Scientist: The target is a ribbon-helix-helix domain-containing protein from an unclassified Hyphomicrobium: MLQQRSWREGVPSDGKRPTKRSVIIGKRRTSVIIEDVFWDGLKEMARRRRRTMNRVLLEIATTADEGQSLSSAIRVAVFLHFYDIARGHI

The starting binder is a nanobody, numbered sequentially along its chain: QVQLQESGGGLVQPGGSLRLSCAASGLTGSIILWSWYRQAPGKERELVATTAASNGRTQYADSVKGRFTISRDNAKNTVSLQMNSLKPEDTAVYYCNLDAGSGGRYYDYWGQGTQVTVSS

The predicted pose of the binder on its target:
Amino acid sequence: MLQQRSWREGVPSDGKRPTKRSVIIGKRRTSVIIEDVFWDGLKEMARRRRRTMNRVLLEIATTADEGQSLSSAIRVAVFLHFYDIARGHI
Amino acid sequence: QVQLQESGGGLVQPGGSLRLSCAASGLTGSIILWSWYRQAPGKERELVATTAASNGRTQYADSVKGRFTISRDNAKNTVSLQMNSLKPEDTAVYYCNLDAGSGGRYYDYWGQGTQVTVSS
């Protein structure tokens, strides 16, 4: 039983794996691979700003650095949002 | 209280050019995004072009890339859309859209629309 469970238990237990998510940027459908914690953070950002997910994603995609993946831009935006909250900026 | 006023629409022959403009008045917050959308009869509204106020980066719909250019004038709180090499498929009502933030809240504003008709 340990042998069967140990290979599964060898997978990191950080609680999250990247998951493929369907998104709409403007009218273009695309996908992003991102961990649940960042996806949930994105939903919280949208809720706090009283915006739809699609509007927040349009901002993120448009302001991303040249060559930056959408997944990376989302993670950075989510981090900065909560960082600013922690500093009392918003 | 924020109002967006589009101008520059009209009738043009295929291959022609038009320049749309949109001016914001009453804005008290910070501009996040300017966008142009369009809606042809019987179709859903679609994004044409957007630009971010923070760094000036742009995105375009694939159908207009290389033909349309979005630009802004921060001193006048205006955005423009230069439309070149126009095609009948570009016929639509074009709407200016402004995404702005104030006091931790975000708002989007829409203009009334301006008709662009490309026909021989």

What is the site like?

Colleague: It spans a helical stretch and nearby loops, from the target's Arg49 to Asp65, plus its Gly26 and Lys27. The starting nanobody has no reliable pose, so its contacts are unknown. All structures and binding effects here are computed and would need testing by experiment.

Scientist: The first trial combines Ser35Phe in CDR1, Arg57Lys in CDR2 and Gly104Asp in CDR3. What happens?

Colleague: Computed binding goes down. The pose stays uncertain, and no single substitution can be blamed.

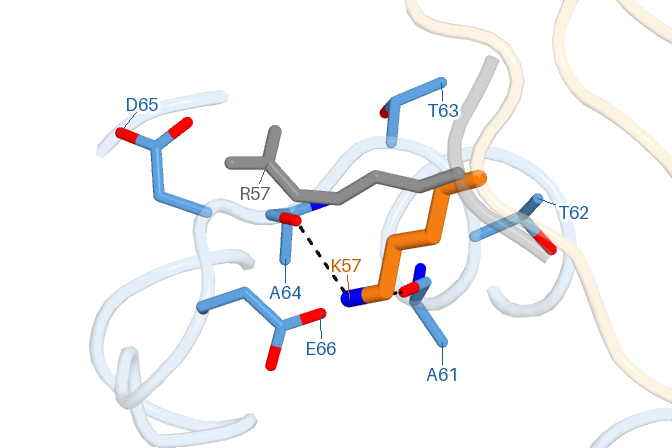
Arg57Lys with target residues Ala61 to Glu66; close-ups show the old side chain in gray, the new in orange and the target's residues in blue. These views use one predicted model apiece and draw its polar contacts as dashes; some don't hold up in repeat predictions, and the text doesn't count them.

Scientist: What about Asn97Trp in CDR3?

Colleague: It scores below the starting sequence. A small amide becomes a bulky ring, but no dependable pose shows the consequences.

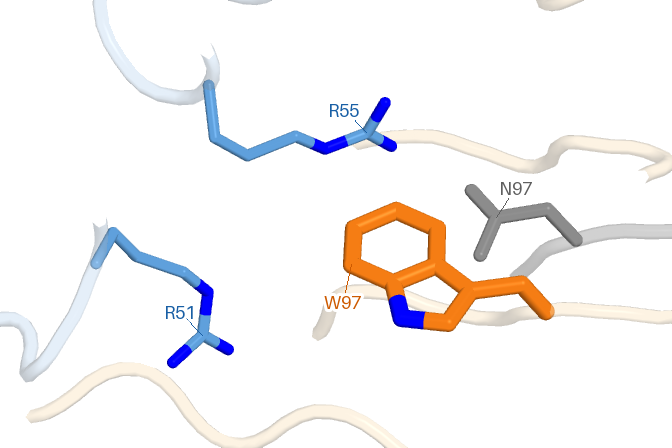
Asn97Trp with the target's Arg51 and Arg55.

Scientist: And Ile32Tyr in CDR1?

Colleague: Predicted affinity decreases. The placement remains unresolved, so contacts offer no explanation.

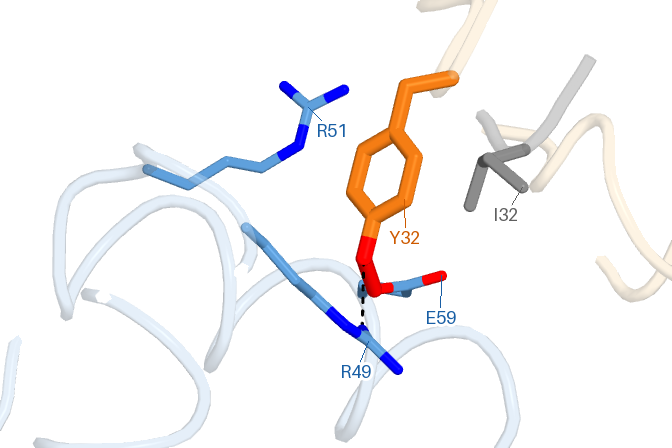
Ile32Tyr with the target's Arg49, Arg51 and Glu59.

Scientist: How does Ser54Tyr in CDR2 fare?

Colleague: It is predicted to bind more weakly, again without settling on the target.

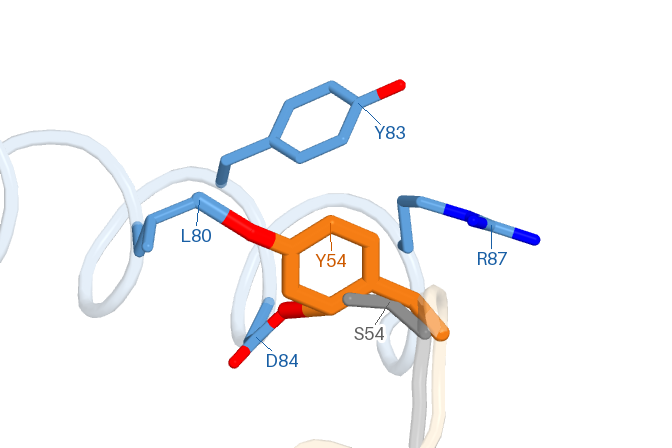
Ser54Tyr with the target's Leu80, Tyr83, Asp84 and Arg87, the old binder laid onto the new pose.

Scientist: Arg57Trp trades a positive charge for an aromatic ring. What does that do?

Colleague: It is predicted to diminish binding, and the pose is still unreliable. The starting sequence remains the parent sequence, meaning the best so far.

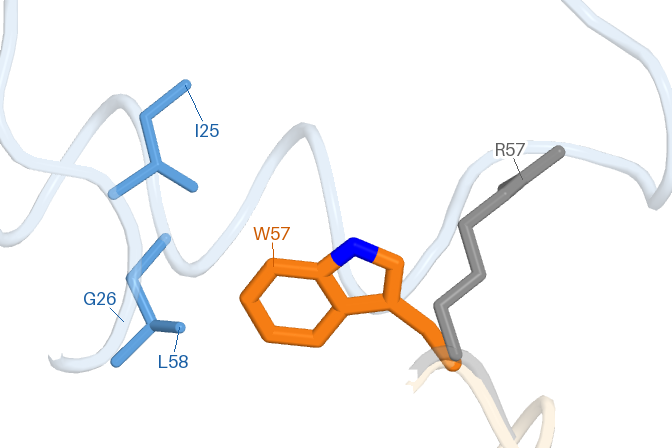
Arg57Trp with the target's Ile25, Gly26 and Leu58, the old binder laid onto the new pose.

Scientist: What about Arg57Lys alone?

Colleague: Predicted affinity increases, and this becomes the parent sequence. A credible pose appears, with Lys57 against the target's Thr63 and Ala64. Both side chains are positive, so why lysine helps is unclear. The first trial's loss presumably involved its other substitutions.

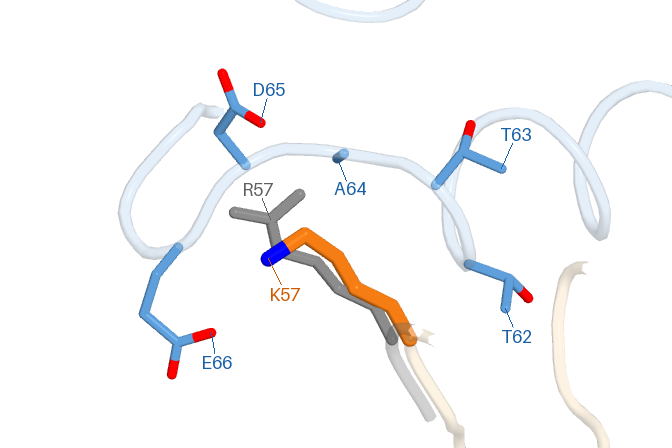
Arg57Lys with target residues Thr62 to Glu66.

Scientist: Next is Asp99Glu in CDR3. What does the aspartate touch?

Colleague: It forms a salt bridge with the target's Arg51. With glutamate, computed binding goes down sharply and the pose becomes uncertain. The charge is unchanged, so the extra length may fit poorly in this particular sequence.

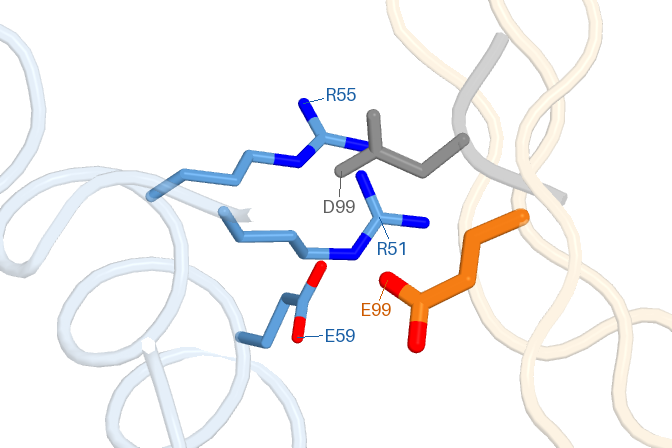
Asp99Glu with the target's Arg51, Arg55 and Glu59.

Scientist: And Thr50Pro in CDR2?

Colleague: Thr50 rests against the target's Thr62. The variant is predicted to bind much more tightly and becomes the parent sequence. Proline keeps that contact while the interface shifts around it. The binder's Tyr37 gives up a hydrogen bond to target Arg55 and meets Gly26, and its Arg45 reaches target Lys27. Its Gln59 moves a hydrogen bond from the backbone of target Ala61 to that of Thr62, and its Leu33 leaves target Glu59. Proline restricts the backbone, which may favor this seating.

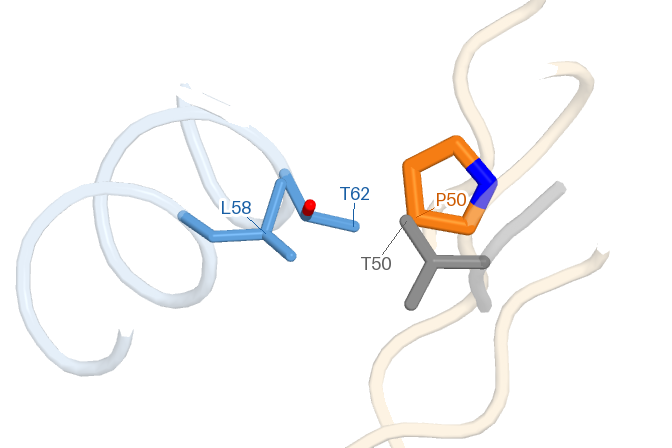
Thr50Pro with the target's Leu58 and Thr62.

Scientist: What happens with Ala52Phe, also in CDR2?

Colleague: Ala52 only grazes the target's Thr62 and Thr63. Predicted affinity decreases steeply, and no trustworthy pose remains. There is probably too little room for a ring so close to the helix.

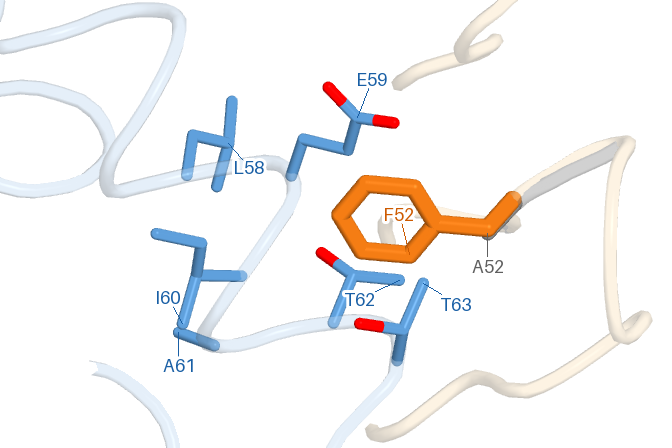
Ala52Phe with target residues Leu58 to Thr63, the variant laid onto the earlier pose.

Scientist: How about Asn97His?

Colleague: Asn97 hydrogen-bonds to the target's Arg55. The variant scores below the parent sequence. Histidine keeps that bond and adds packing against the arginine, but the binder's Tyr37 and Arg45 lose target Gly26 and Lys27, and its Lys57 loses a salt bridge to target Asp65. A larger residue may nudge the whole nanobody, which would also fit the tryptophan result.

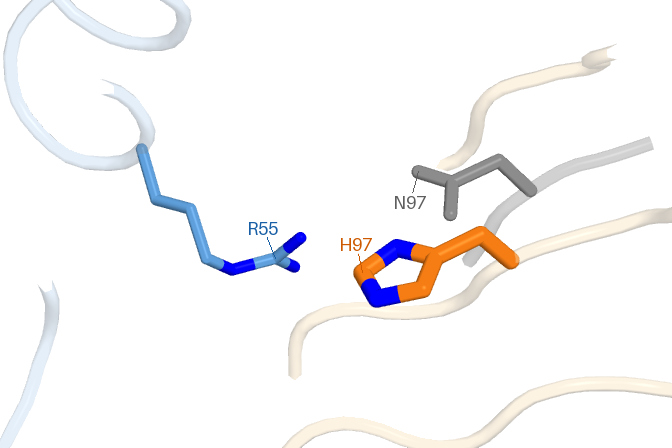
Asn97His with the target's Arg55.

Scientist: And Leu33Arg in CDR1?

Colleague: Leu33 lies against the target's Leu58 and Thr62. Arginine is predicted to diminish binding greatly, and the model can no longer place the nanobody. Burying a charge against that largely nonpolar patch is likely costly.

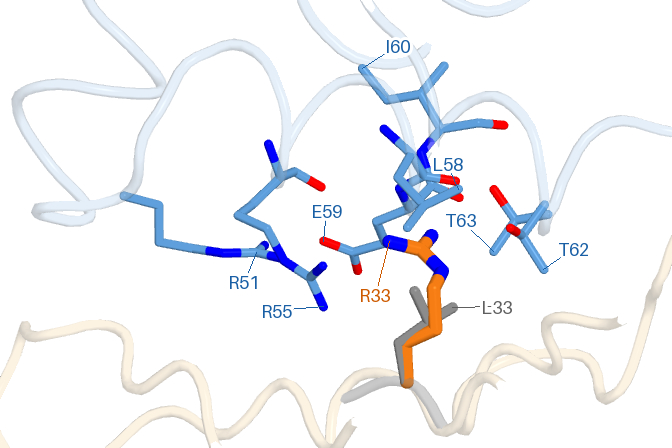
Leu33Arg with the target's Arg55, Leu58, Glu59 and Thr62, the variant laid onto the earlier pose.

Scientist: Now Thr58Ser in CDR2 comes with Asp99Glu and Gly101Gln in CDR3. What do the old residues touch?

Colleague: Thr58 and Gly101 make no lasting contact, while Asp99 forms salt bridges with the target's Arg51 and Arg55 and leans on the latter. Together the substitutions are predicted to boost binding, and all carry into the new parent sequence. Ser58 brushes target Thr62, and Gln101 has no stable partner. Glu99 keeps the Arg51 bridge and the packing on Arg55, whose salt bridge now comes from the binder's Asp108. The binder's Ala52 settles onto target Thr62, and its Leu33 regains target Glu59 as its Ile32 loses it.

Scientist: So which substitution is responsible?

Colleague: They can't be separated. Asp99Glu alone scored far below an earlier parent sequence, so its effect seems to depend on the surrounding residues.

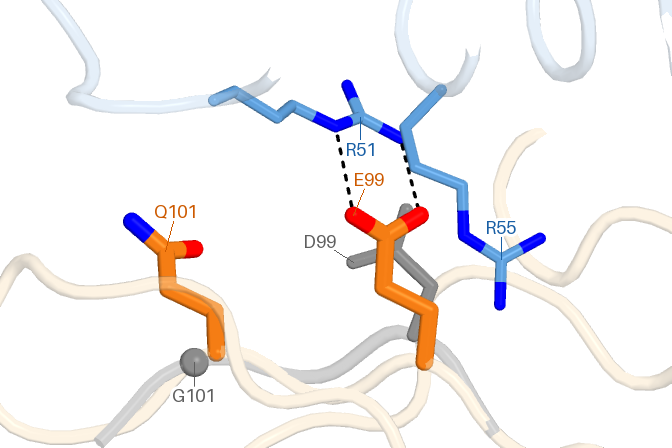
Asp99Glu and Gly101Gln with the target's Arg51 and Arg55.

Scientist: What does Ser58Asp do?

Colleague: Ser58 makes only that light contact with target Thr62. With aspartate, computed binding goes down a long way, and the pose is no longer dependable. Repulsion from the target's nearby Asp65 and Glu66 is a possible cause.

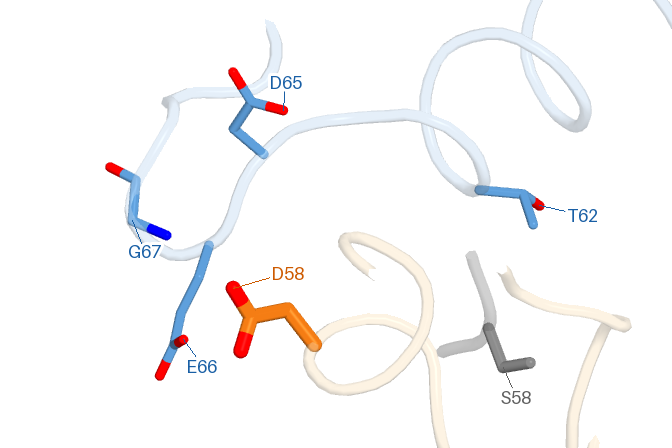
Ser58Asp with the target's Thr62, Asp65, Glu66 and Gly67, the variant laid onto the earlier pose.

Scientist: And Asn55Ile in CDR2?

Colleague: Asn55 sits against the target's Thr63 and hydrogen-bonds to its backbone. The variant is predicted to bind far more weakly, with no clear placement. Isoleucine's side chain cannot make that bond, and its branching may also strain the loop.

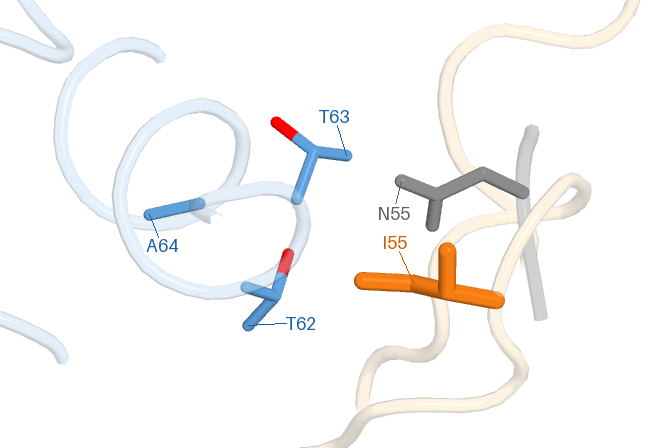
Asn55Ile with the target's Thr62, Thr63 and Ala64.

Scientist: What about Leu33Asp?

Colleague: Leu33 now contacts the target's Leu58, Glu59 and Thr62. Predicted affinity decreases sharply, and the pose again becomes unreliable. Since charges of either sign fare badly here, lost hydrophobic packing is the likeliest shared reason.

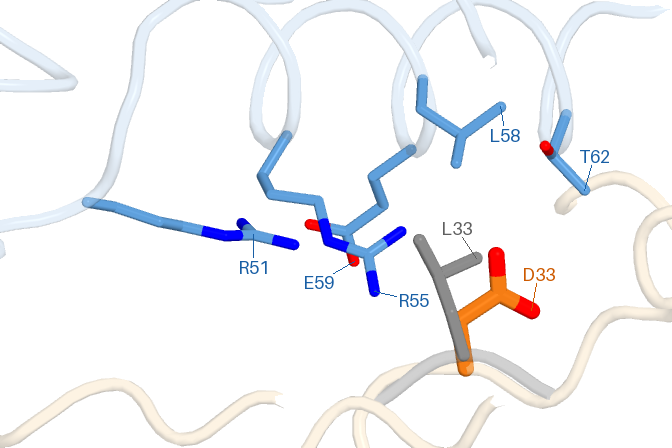
Leu33Asp with the target's Arg55, Leu58, Glu59 and Thr62, the variant laid onto the earlier pose.

Scientist: How does the reversal, Lys57Arg, fare?

Colleague: Lys57 lies along the target's Thr63 and Asp65, forming a salt bridge with the aspartate. Computed binding is essentially unchanged, and the parent sequence stays. Arginine makes the same contacts, though the binder's Trp110 loses target Lys27. Either positive side chain apparently serves in this sequence, so lysine's earlier advantage isn't general.

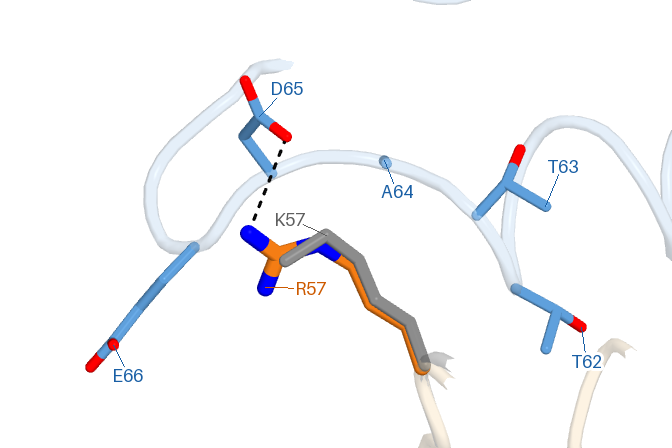
Lys57Arg with target residues Thr62 to Glu66.

Scientist: Which design is best overall?

Colleague: The one carrying Thr50Pro, Arg57Lys, Thr58Ser, Asp99Glu and Gly101Gln: QVQLQESGGGLVQPGGSLRLSCAASGLTGSIILWSWYRQAPGKERELVAPTAASNGKSQYADSVKGRFTISRDNAKNTVSLQMNSLKPEDTAVYYCNLEAQSGGRYYDYWGQGTQVTVSS

It is predicted to bind much more tightly than the starting nanobody, with moderate confidence in the modelled interface.

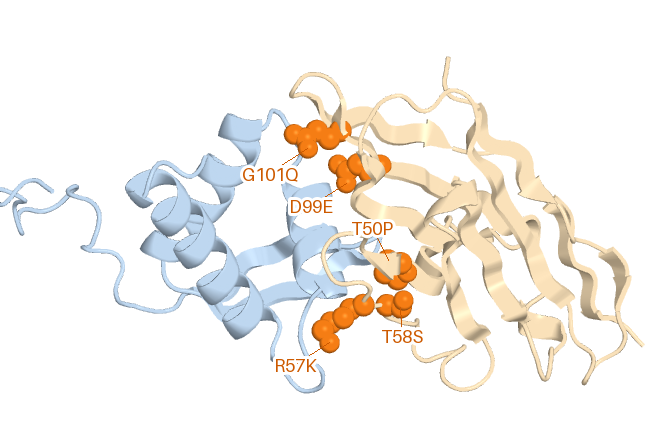
The final complex, with the target in pale blue, the binder in pale orange and side chains that differ from the start as orange spheres.

Scientist: So what does this target want from a binder?

Colleague: The predictions favor compact, nonpolar side chains against the target's Leu58 and Thr62, supplied by the binder's Leu33, Pro50 and Ala52. Beside them, the binder's Asn55 and Gln59 hydrogen-bond to the backbone of target Thr63 and Thr62, respectively.

Complementary charges flank that center. Lysine or arginine at binder position 57 meets target Asp65. The binder's Glu99 and Asp108 pair with target Arg51 and Arg55, and its small, polar Asn97 also bonds to Arg55. The binder's Tyr106 rests on target Arg49 and Arg51, while framework residues Tyr37, Arg45, Leu47 and Trp110 cover the target's Gly26 and Lys27. The binder's Arg105 sits near target Arg50, a possible repulsion that remains untested.

In the binder, the predictions argue against charge at 33, bulky rings at 52 or 97, aspartate at 58, and giving up the hydrogen-bonding amide at 55. Even conservative swaps at 57 and 99 need judging in the sequence that will carry them.